# Side-chain swaps in a nanobody modelled against ribosomal protein uL23

A phenylalanine at the end of a helix marks this site on uL23, a large ribosomal subunit protein from Onion yellows phytoplasma. Around it lie nonpolar side chains, a short helix near the N-terminus and a C-terminal loop. All structures and outcomes here were computed from models of the interface rather than measured.

Target sequence: MNKYYDLVKAPIITELTNKLIERQNKYTFKVAKTANKVEIKKALESIFQVKVLSVNTRNVLPQFKRKGKFEGYTSGYKKAICKVAPGQKIEILANE

Starting nanobody: EVQLVESGGGLVQAGGSLRLSCVASGITLSENAVAWYRQPPGNERDWVATIWAGMIALADSVKGRFTVSRDNAKNTLYLQMNSLEPEDTATYYCWDNNNKIWGQGTLVTVSS

The two are predicted to dock like this:
Amino acid sequence: MNKYYDLVKAPIITELTNKLIERQNKYTFKVAKTANKVEIKKALESIFQVKVLSVNTRNVLPQFKRKGKFEGYTSGYKKAICKVAPGQKIEILANE
Amino acid sequence: EVQLVESGGGLVQAGGSLRLSCVASGITLSENAVAWYRQPPGNERDWVATIWAGMIALADSVKGRFTVSRDNAKNTLYLQMNSLEPEDTATYYCWDNNNKIWGQGTLVTVSS
Repeated sequence: MNKYYDLVKAPIITELTNKLIERQNKYTFKVAKTANKVEIKKALESIFQVKVLSVNTRNVLPQFKRKGKFEGYTSGYKKAICKVAPGQKIEILANE
Repeated sequence: EVQLVESGGGLVQAGGSLRLSCVASGITLSENAVAWYRQPPGNERDWVATIWAGMIALADSVKGRFTVSRDNAKNTLYLQMNSLEPEDTATYYCWDNNNKIWGQGTLVTVSS
């Protein structure tokens, strides 16, 4: 069963999330809307061999966006903020 | 159908460098969780690194000396090993977590 990689979709990289990594060792991910905290913790620990101390999730509602002349709504998603044990790190590729 | 083929192993002196390759077929590496493991002689396989969804984690024993990269056009995962030590001697395996498939392994021997 390959459900773990279906749960965690991508890292969310912003100025704020980079500060969470640097200051608190917390990583922010876009996750499947159906994922719960226990599943997210297990997925990260299984795939990356790290200890996840806590997981917090929030639903992000669809939002109106303008990209140049184009307008539309983003898809909603679930955001997970995951604290990783001190001394352990997940590196994020710059061009992913 | 799914195959992982490691290459790049060999004999190298301590302090040297090697780059290992893992060429995948039957999958798209960027869509899967893929890892490097190593098995020292007479020991169990040890996790070295994972790449998944644009994220990389490395074992503490190799941080600062090994790096992971991926060439999506060639569907190839790389492990760059620098500052090699005799303790890095092992057979290195590529692992596709999604399909539970190992490669055949490539032997790295680090001599002093």

Residues are numbered sequentially along each chain, not by an antibody scheme. The starting nanobody approached that phenylalanine, the target's Phe48, through CDR2 and framework residue Trp47, while CDR3 lay by the target's Asn2 and Tyr5. Every swap was made in the binder, on the best design so far.

## Round 1

With Ala57 to Gly and Asn97 to Ser applied, predicted binding was reduced. Ala57 in CDR2 had rested against the target's Phe48, and Asn97 in CDR3 had only grazed its Asn2 and Ile47. The variant could not be placed reliably, leaving the cause unresolved.

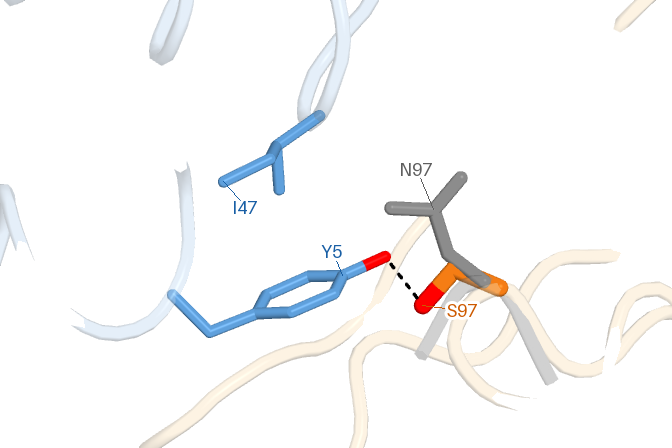
Asn97 to Ser near the target's Tyr5 and Ile47, with the old side chain gray, the new one orange and target residues blue. These views use one predicted model apiece and draw its polar contacts as dashes; a bond that most other predictions lack is treated as absent in the text.

## Round 2

For Asn97 to Gln, the computed verdict on binding was steady. The longer amide reached the target's Tyr5 and formed hydrogen bonds involving backbone atoms there and at Ser46. These extra contacts brought no clear gain, and the swap was not kept.

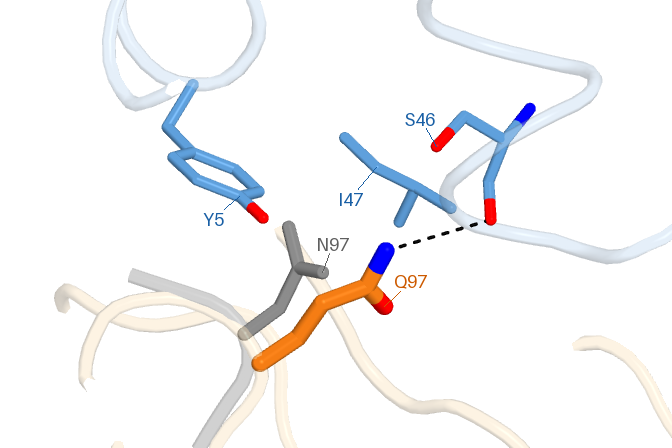
Asn97 to Gln beside the target's Tyr5, Ser46 and Ile47.

## Round 3

Put simply, Met55 to Gln with Ile56 to Met was predicted to make the binder stick less tightly. In CDR2, Met55 had nestled among the target's Pro11, Phe29, Phe48, Ile90 and Ile92, while Ile56 lay along its Glu91 and Leu93. No dependable pose emerged. A polar amide would suit that oily pocket poorly, although neither swap was tested alone.

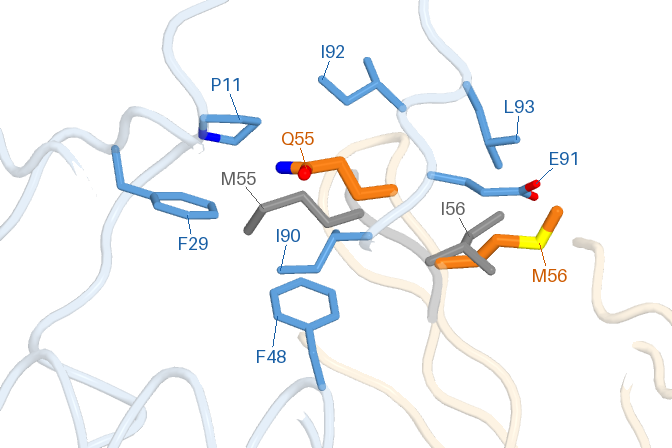
Met55 to Gln and Ile56 to Met with the target's Pro11, Phe29, Phe48 and Ile90 through Leu93.

## Round 4

After Ala57 to Asp, Leu58 to Arg and Asn98 to Gln, predicted affinity fell below that of the best design so far. The original residues had met the target's Phe48, Glu91 (faintly), and Asn2 and Tyr5, respectively. The variant's position was too uncertain to single out a cause.

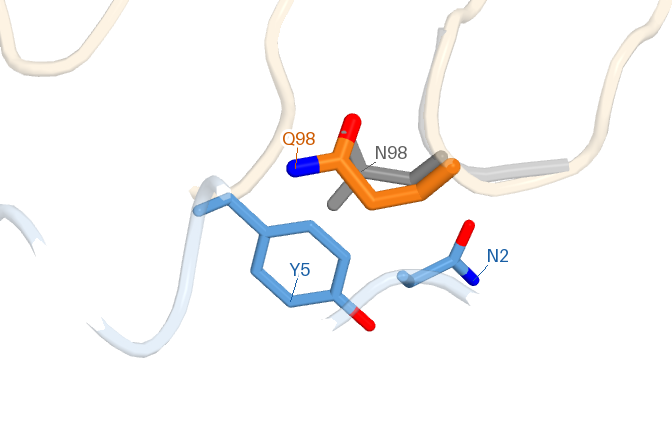
Asn98 to Gln, laid onto the earlier design's pose, near the target's Asn2 and Tyr5.

## Round 5

The variant combining Trp52 to Leu, Asn97 to Thr and Lys100 to Met was modelled as affinity-enhancing. In CDR2, Leu52 kept tryptophan's contacts with the target's Val8, Ile47 and Phe48 but gave up Tyr4 and Tyr5. Thr97 now leaned on that tyrosine at position 5, and the binder's Asn98 left it and hydrogen-bonded to the target's Asp6. Position 100 in CDR3 had no stable contact before or after.

A smaller residue at 52 may have let the surfaces settle together, though credit could not be divided. All three swaps were carried forward.

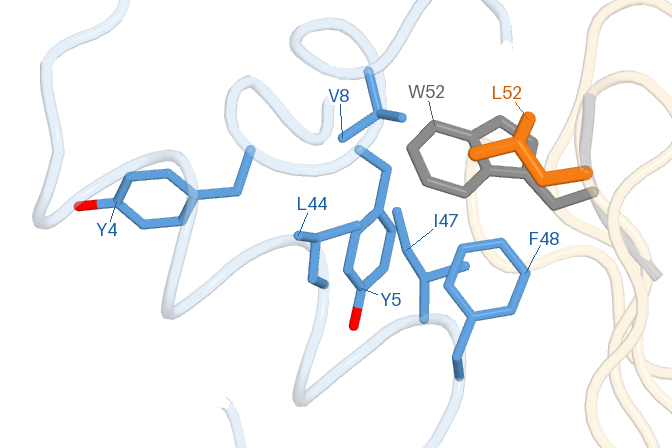
Trp52 to Leu among the target's Tyr4, Tyr5, Val8, Ile47 and Phe48.

## Round 6

With Ile56 to Leu applied, binding was expected to strengthen. Leucine preserved the backbone hydrogen bond to the target's Glu91 and the contact with Leu93, and recovered packing against Glu91 that had lapsed in round 5. Moving the side-chain branch outward probably improved the fit. Leu56 was retained.

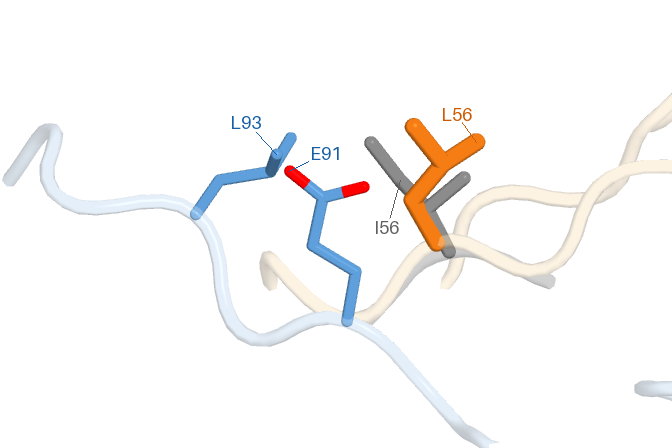
Ile56 to Leu beside the target's Glu91 and Leu93.

## Round 7

For Ala57 to Val, the computed verdict on binding was much worse. Alanine's methyl group had sat against the target's Phe48, whereas the valine variant found no reliable placement. Branching so near the backbone may have crowded this spot.

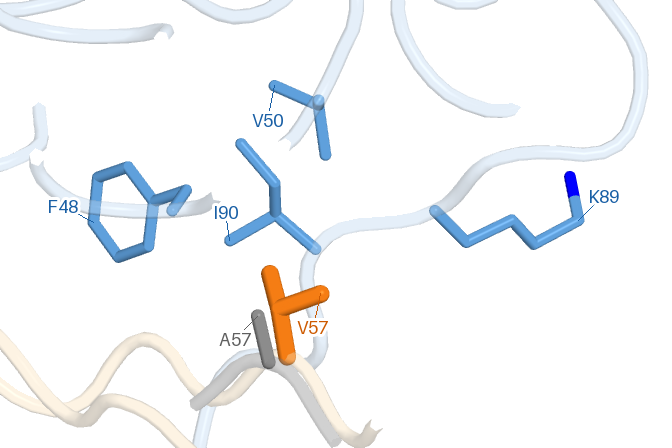
Ala57 to Val near the target's Phe48, Val50, Lys89 and Ile90.

## Round 8

Ala57 to Asn was predicted to leave the binder sticking about as before. Asparagine kept the contact with the target's Phe48 and added a hydrogen bond to its backbone. Size alone therefore seemed not to explain the valine result, as asparagine is also larger than alanine but branches farther out. Ala57 stayed.

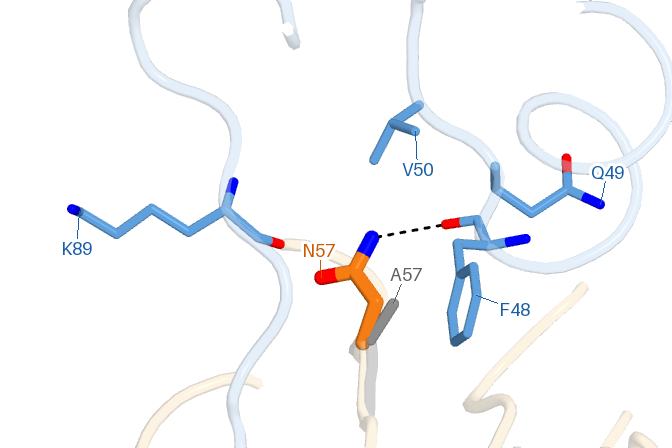
Ala57 to Asn near the target's Phe48, Gln49, Val50 and Lys89.

## Round 9

After Ile51 to Ser, predicted affinity dropped far below that of the best design so far. Isoleucine in CDR2 had pressed against the target's Leu93, which the small, polar serine scarcely reached. The size of the loss suggested that Ile51 might also support the shape of its own loop.

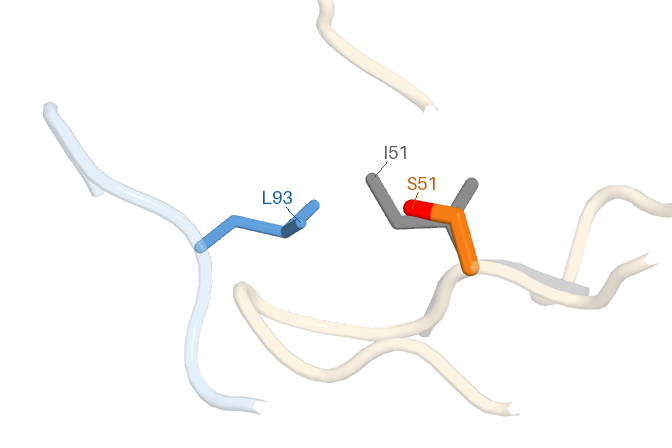
Ile51 to Ser beside the target's Leu93.

## Round 10

The Thr97 to Phe variant was modelled as affinity-enhancing. Threonine had met only the target's Tyr5, while the ring extended across Tyr5, Ser46 and Ile47. Since glutamine's hydrogen bonds had made little difference here, broad nonpolar coverage was the likely benefit. Phe97 was carried forward.

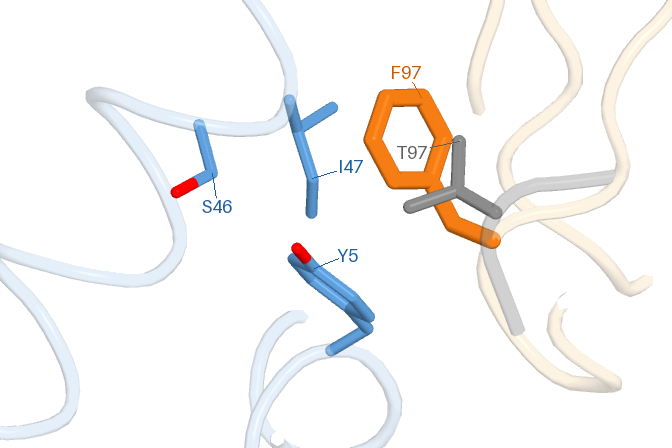
Thr97 to Phe against the target's Tyr5, Ser46 and Ile47.

## Round 11

With Gly54 to Leu, Leu56 to Thr and Asn98 to Asp applied, predicted binding was reduced. Leu54 in CDR2 kept glycine's backbone hydrogen bond to the target's Leu93 but added nothing. Thr56 lost packing against the target's Glu91, and Asp98 traded the bond to Asp6 for a backbone-mediated one to Lys3. The binder's Ala53 also left the target's Ala10, and framework Arg70 lost its salt bridge to the target's Glu96. No single swap could be blamed.

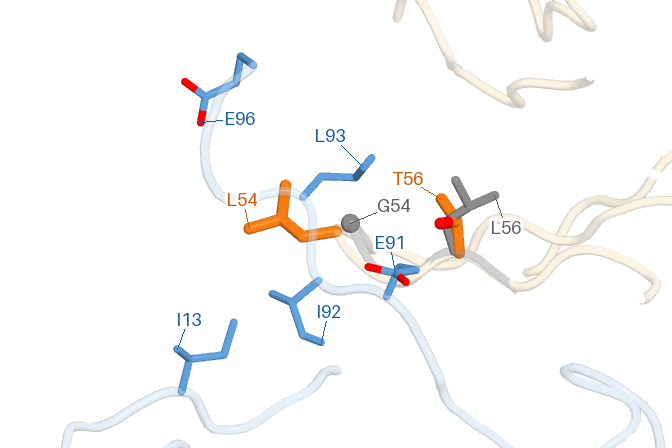
Leu56 to Thr and Gly54 to Leu near the target's Ile13, Glu91, Leu93 and Glu96.

## Round 12

For Ala53 to Lys with Asn98 to Asp, the computed verdict on binding was worse. Alanine in CDR2 had touched the target's Ala10, whereas lysine merely brushed Lys9 and Pro11. Asp98 again bonded to the target's Lys3 and now sat close to Asp6, where like charges plausibly repelled. The binder's Arg70 again lost its salt bridge.

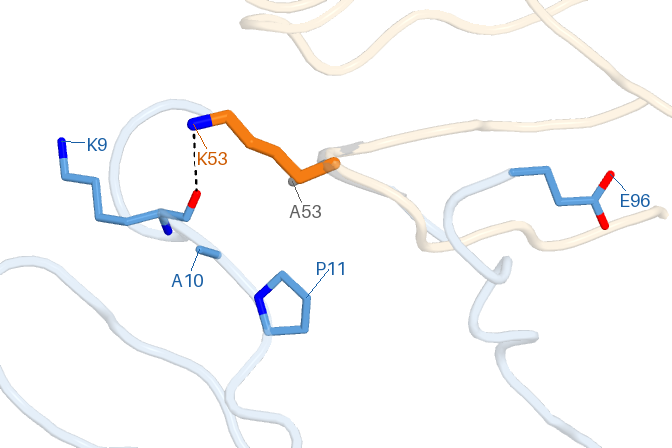
Ala53 to Lys near the target's Lys9, Ala10, Pro11 and Glu96.

## Round 13

Leu52 to Trp with Leu56 to Thr was predicted to make the binder stick far less tightly. The pose shifted: Trp52 kept the target's Val8 and Phe48 but lost Ile47, and Thr56 again lost packing against Glu91. The bulky indole may have displaced the loop, although its effect was not isolated.

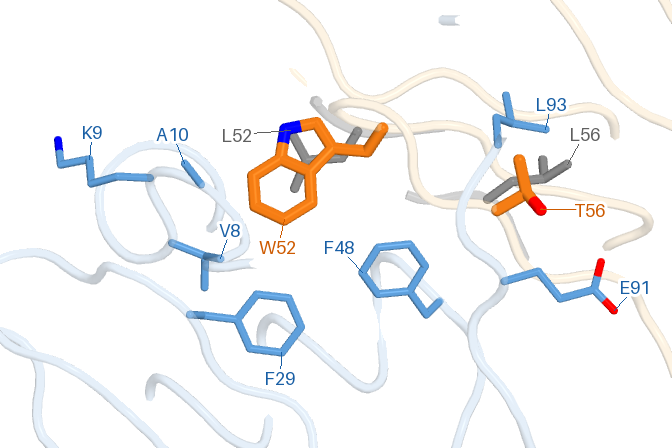
Leu52 to Trp and Leu56 to Thr with the target's Val8, Phe29, Phe48, Glu91 and Leu93.

## Round 14

After Leu52 to Ala, predicted affinity was lower than in the best design so far. Of the target's Val8, Ile47 and Phe48, alanine reached only the last, and the binder's Ala53 and Arg70 lost their partners too. A methyl group was apparently too small for this nonpolar patch.

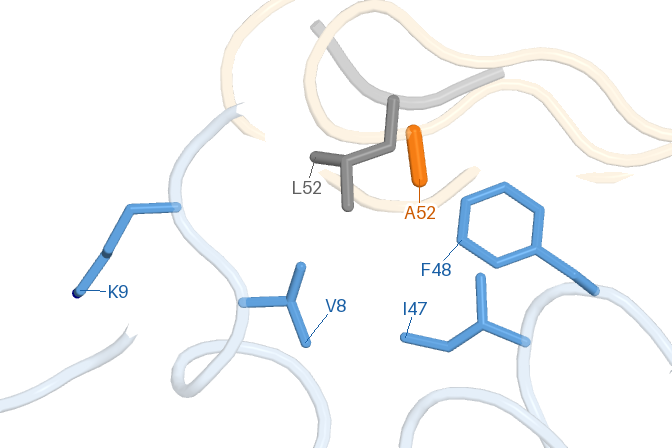
Leu52 to Ala near the target's Val8, Ile47 and Phe48.

## Round 15

The Ala33 to Phe variant was modelled as strongly affinity-lowering. This CDR1 alanine had fitted against the target's Ile47. With phenylalanine no trustworthy complex was obtained, perhaps because the ring lacked room.

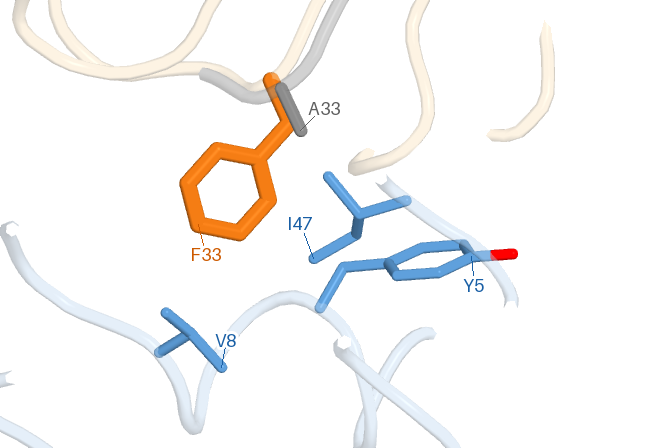
Ala33 to Phe near the target's Tyr5, Val8 and Ile47.

## Round 16

With Leu56 to Asp applied, binding was expected to weaken. The backbone hydrogen bond to the target's Glu91 and the contact with Leu93 survived, but packing against Glu91 did not. A short, acidic side chain was probably a poor neighbour for both a glutamate and a leucine.

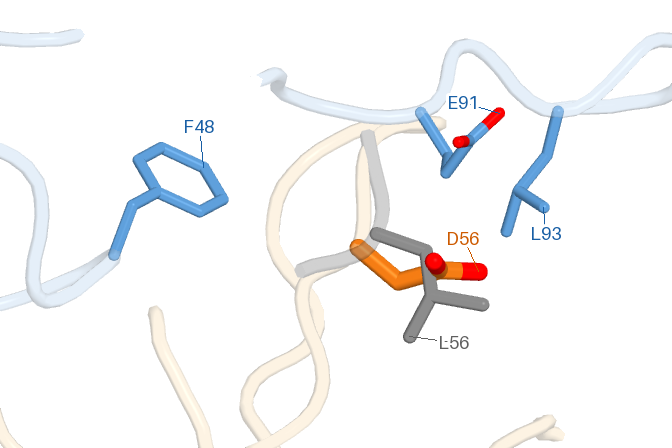
Leu56 to Asp near the target's Phe48, Glu91 and Leu93.

## Round 17

For Ala53 to Gly with Gly54 to Leu, the computed verdict on binding was improved. Gly53 gave up the target's Ala10 and only skimmed Pro11, but Leu54 now reached Ile13 and Asn95 while keeping its backbone bond to Leu93. The binder's Leu52 exchanged the target's Val8 for Pro11, and Met55 gained Tyr27.

Leu54 had made no such contacts beside Ala53 in round 11, so glycine's flexibility may have let it turn toward the target. Both swaps were kept.

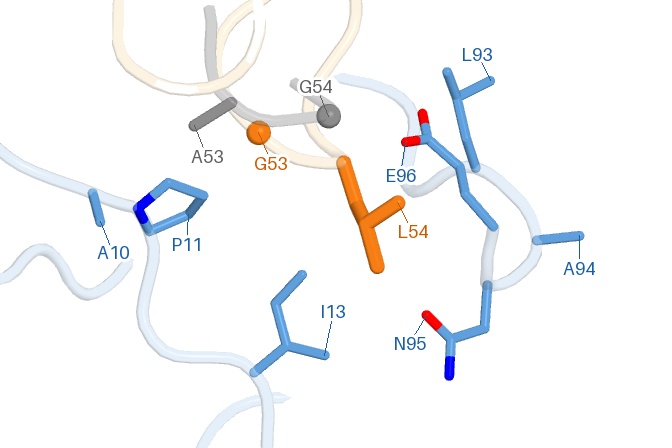
Gly54 to Leu and Ala53 to Gly near the target's Ala10, Pro11, Ile13, Leu93 and Asn95.

## Round 18

Put simply, Phe97 to Glu was predicted to loosen the binder's hold greatly. Glutamate hydrogen-bonded to the target's Asn2 and Ser46 but abandoned Tyr5 and Ile47. CDR2 also lost its recent contacts with the target's Pro11, Ile13 and Tyr27. Polar bonds again seemed a poor substitute for the ring's coverage.

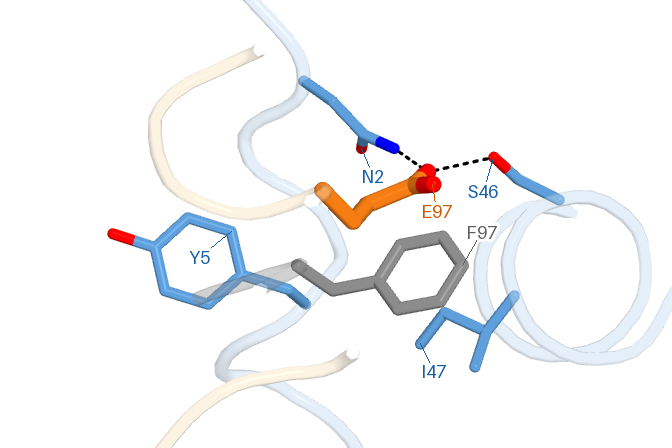
Phe97 to Glu among the target's Asn2, Tyr5, Ser46 and Ile47.

## Round 19

After Thr50 to Gly and Leu56 to Lys, predicted affinity was diminished. Thr50 in CDR2 had hydrogen-bonded to the backbone of the target's Ile47 and lain against Ile47 and Phe48, which glycine hardly reached. Lys56 kept leucine's contacts and added packing and a salt bridge with the target's Glu91. That gain may have been outweighed by removing threonine, but the swaps were not separated.

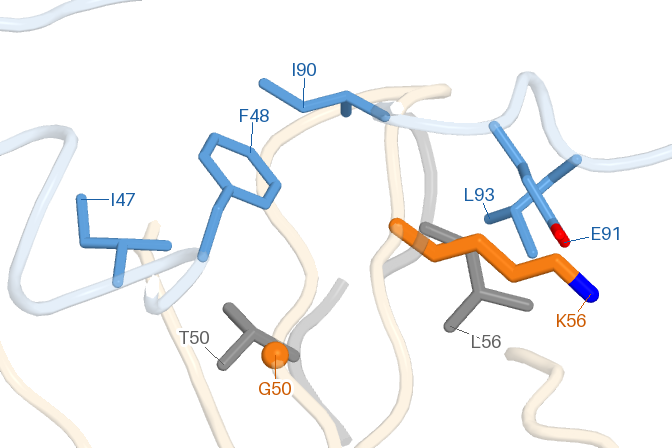
Leu56 to Lys and Thr50 to Gly with the target's Ile47, Phe48, Ile90, Glu91 and Leu93.

## The resulting design

The best design overall came from round 17 and carried Leu52, Gly53, Leu54, Leu56, Phe97 and Met100. It was predicted to bind far better than the start, with a confidently modelled interface.

Final nanobody: EVQLVESGGGLVQAGGSLRLSCVASGITLSENAVAWYRQPPGNERDWVATILGLMLALADSVKGRFTVSRDNAKNTLYLQMNSLEPEDTATYYCWDFNNMIWGQGTLVTVSS

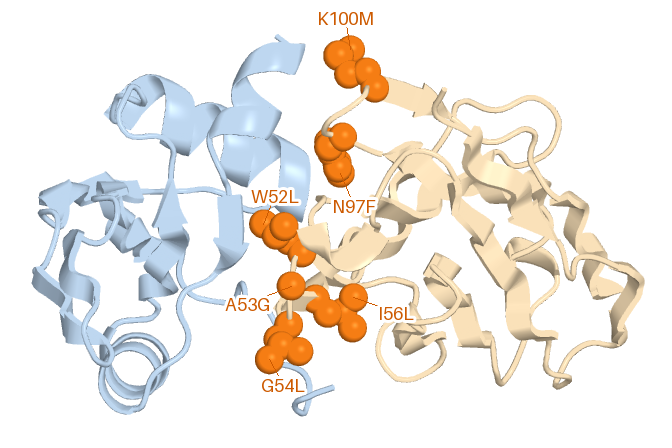
The whole final complex, with the target pale blue, the binder pale orange and side chains that differ from the start as orange spheres.

## What the target wants from a binder

The predictions favored a largely nonpolar CDR2 around the target's Phe48, with Met55 in the pocket and a mid-sized leucine at 52. Binder positions 54 and 56 hydrogen-bonded through their backbones to the target's Leu93 and Glu91. Leucine suited both, at 54 when paired with Gly53. In CDR3, the models favored an aromatic ring at 97 over the target's Tyr5, Ser46 and Ile47, and a neutral Asn98 facing its Asp6.

They also supported keeping Ile51, the hydrogen-bonding Thr50, a small residue at 33, and alanine or asparagine at 57. They argued against bulk at 33, valine at 57, alanine or probably tryptophan at 52, and acidic side chains at 56, 97 and probably 98. Added hydrogen bonds and salt bridges did not make up for lost nonpolar contact in these models.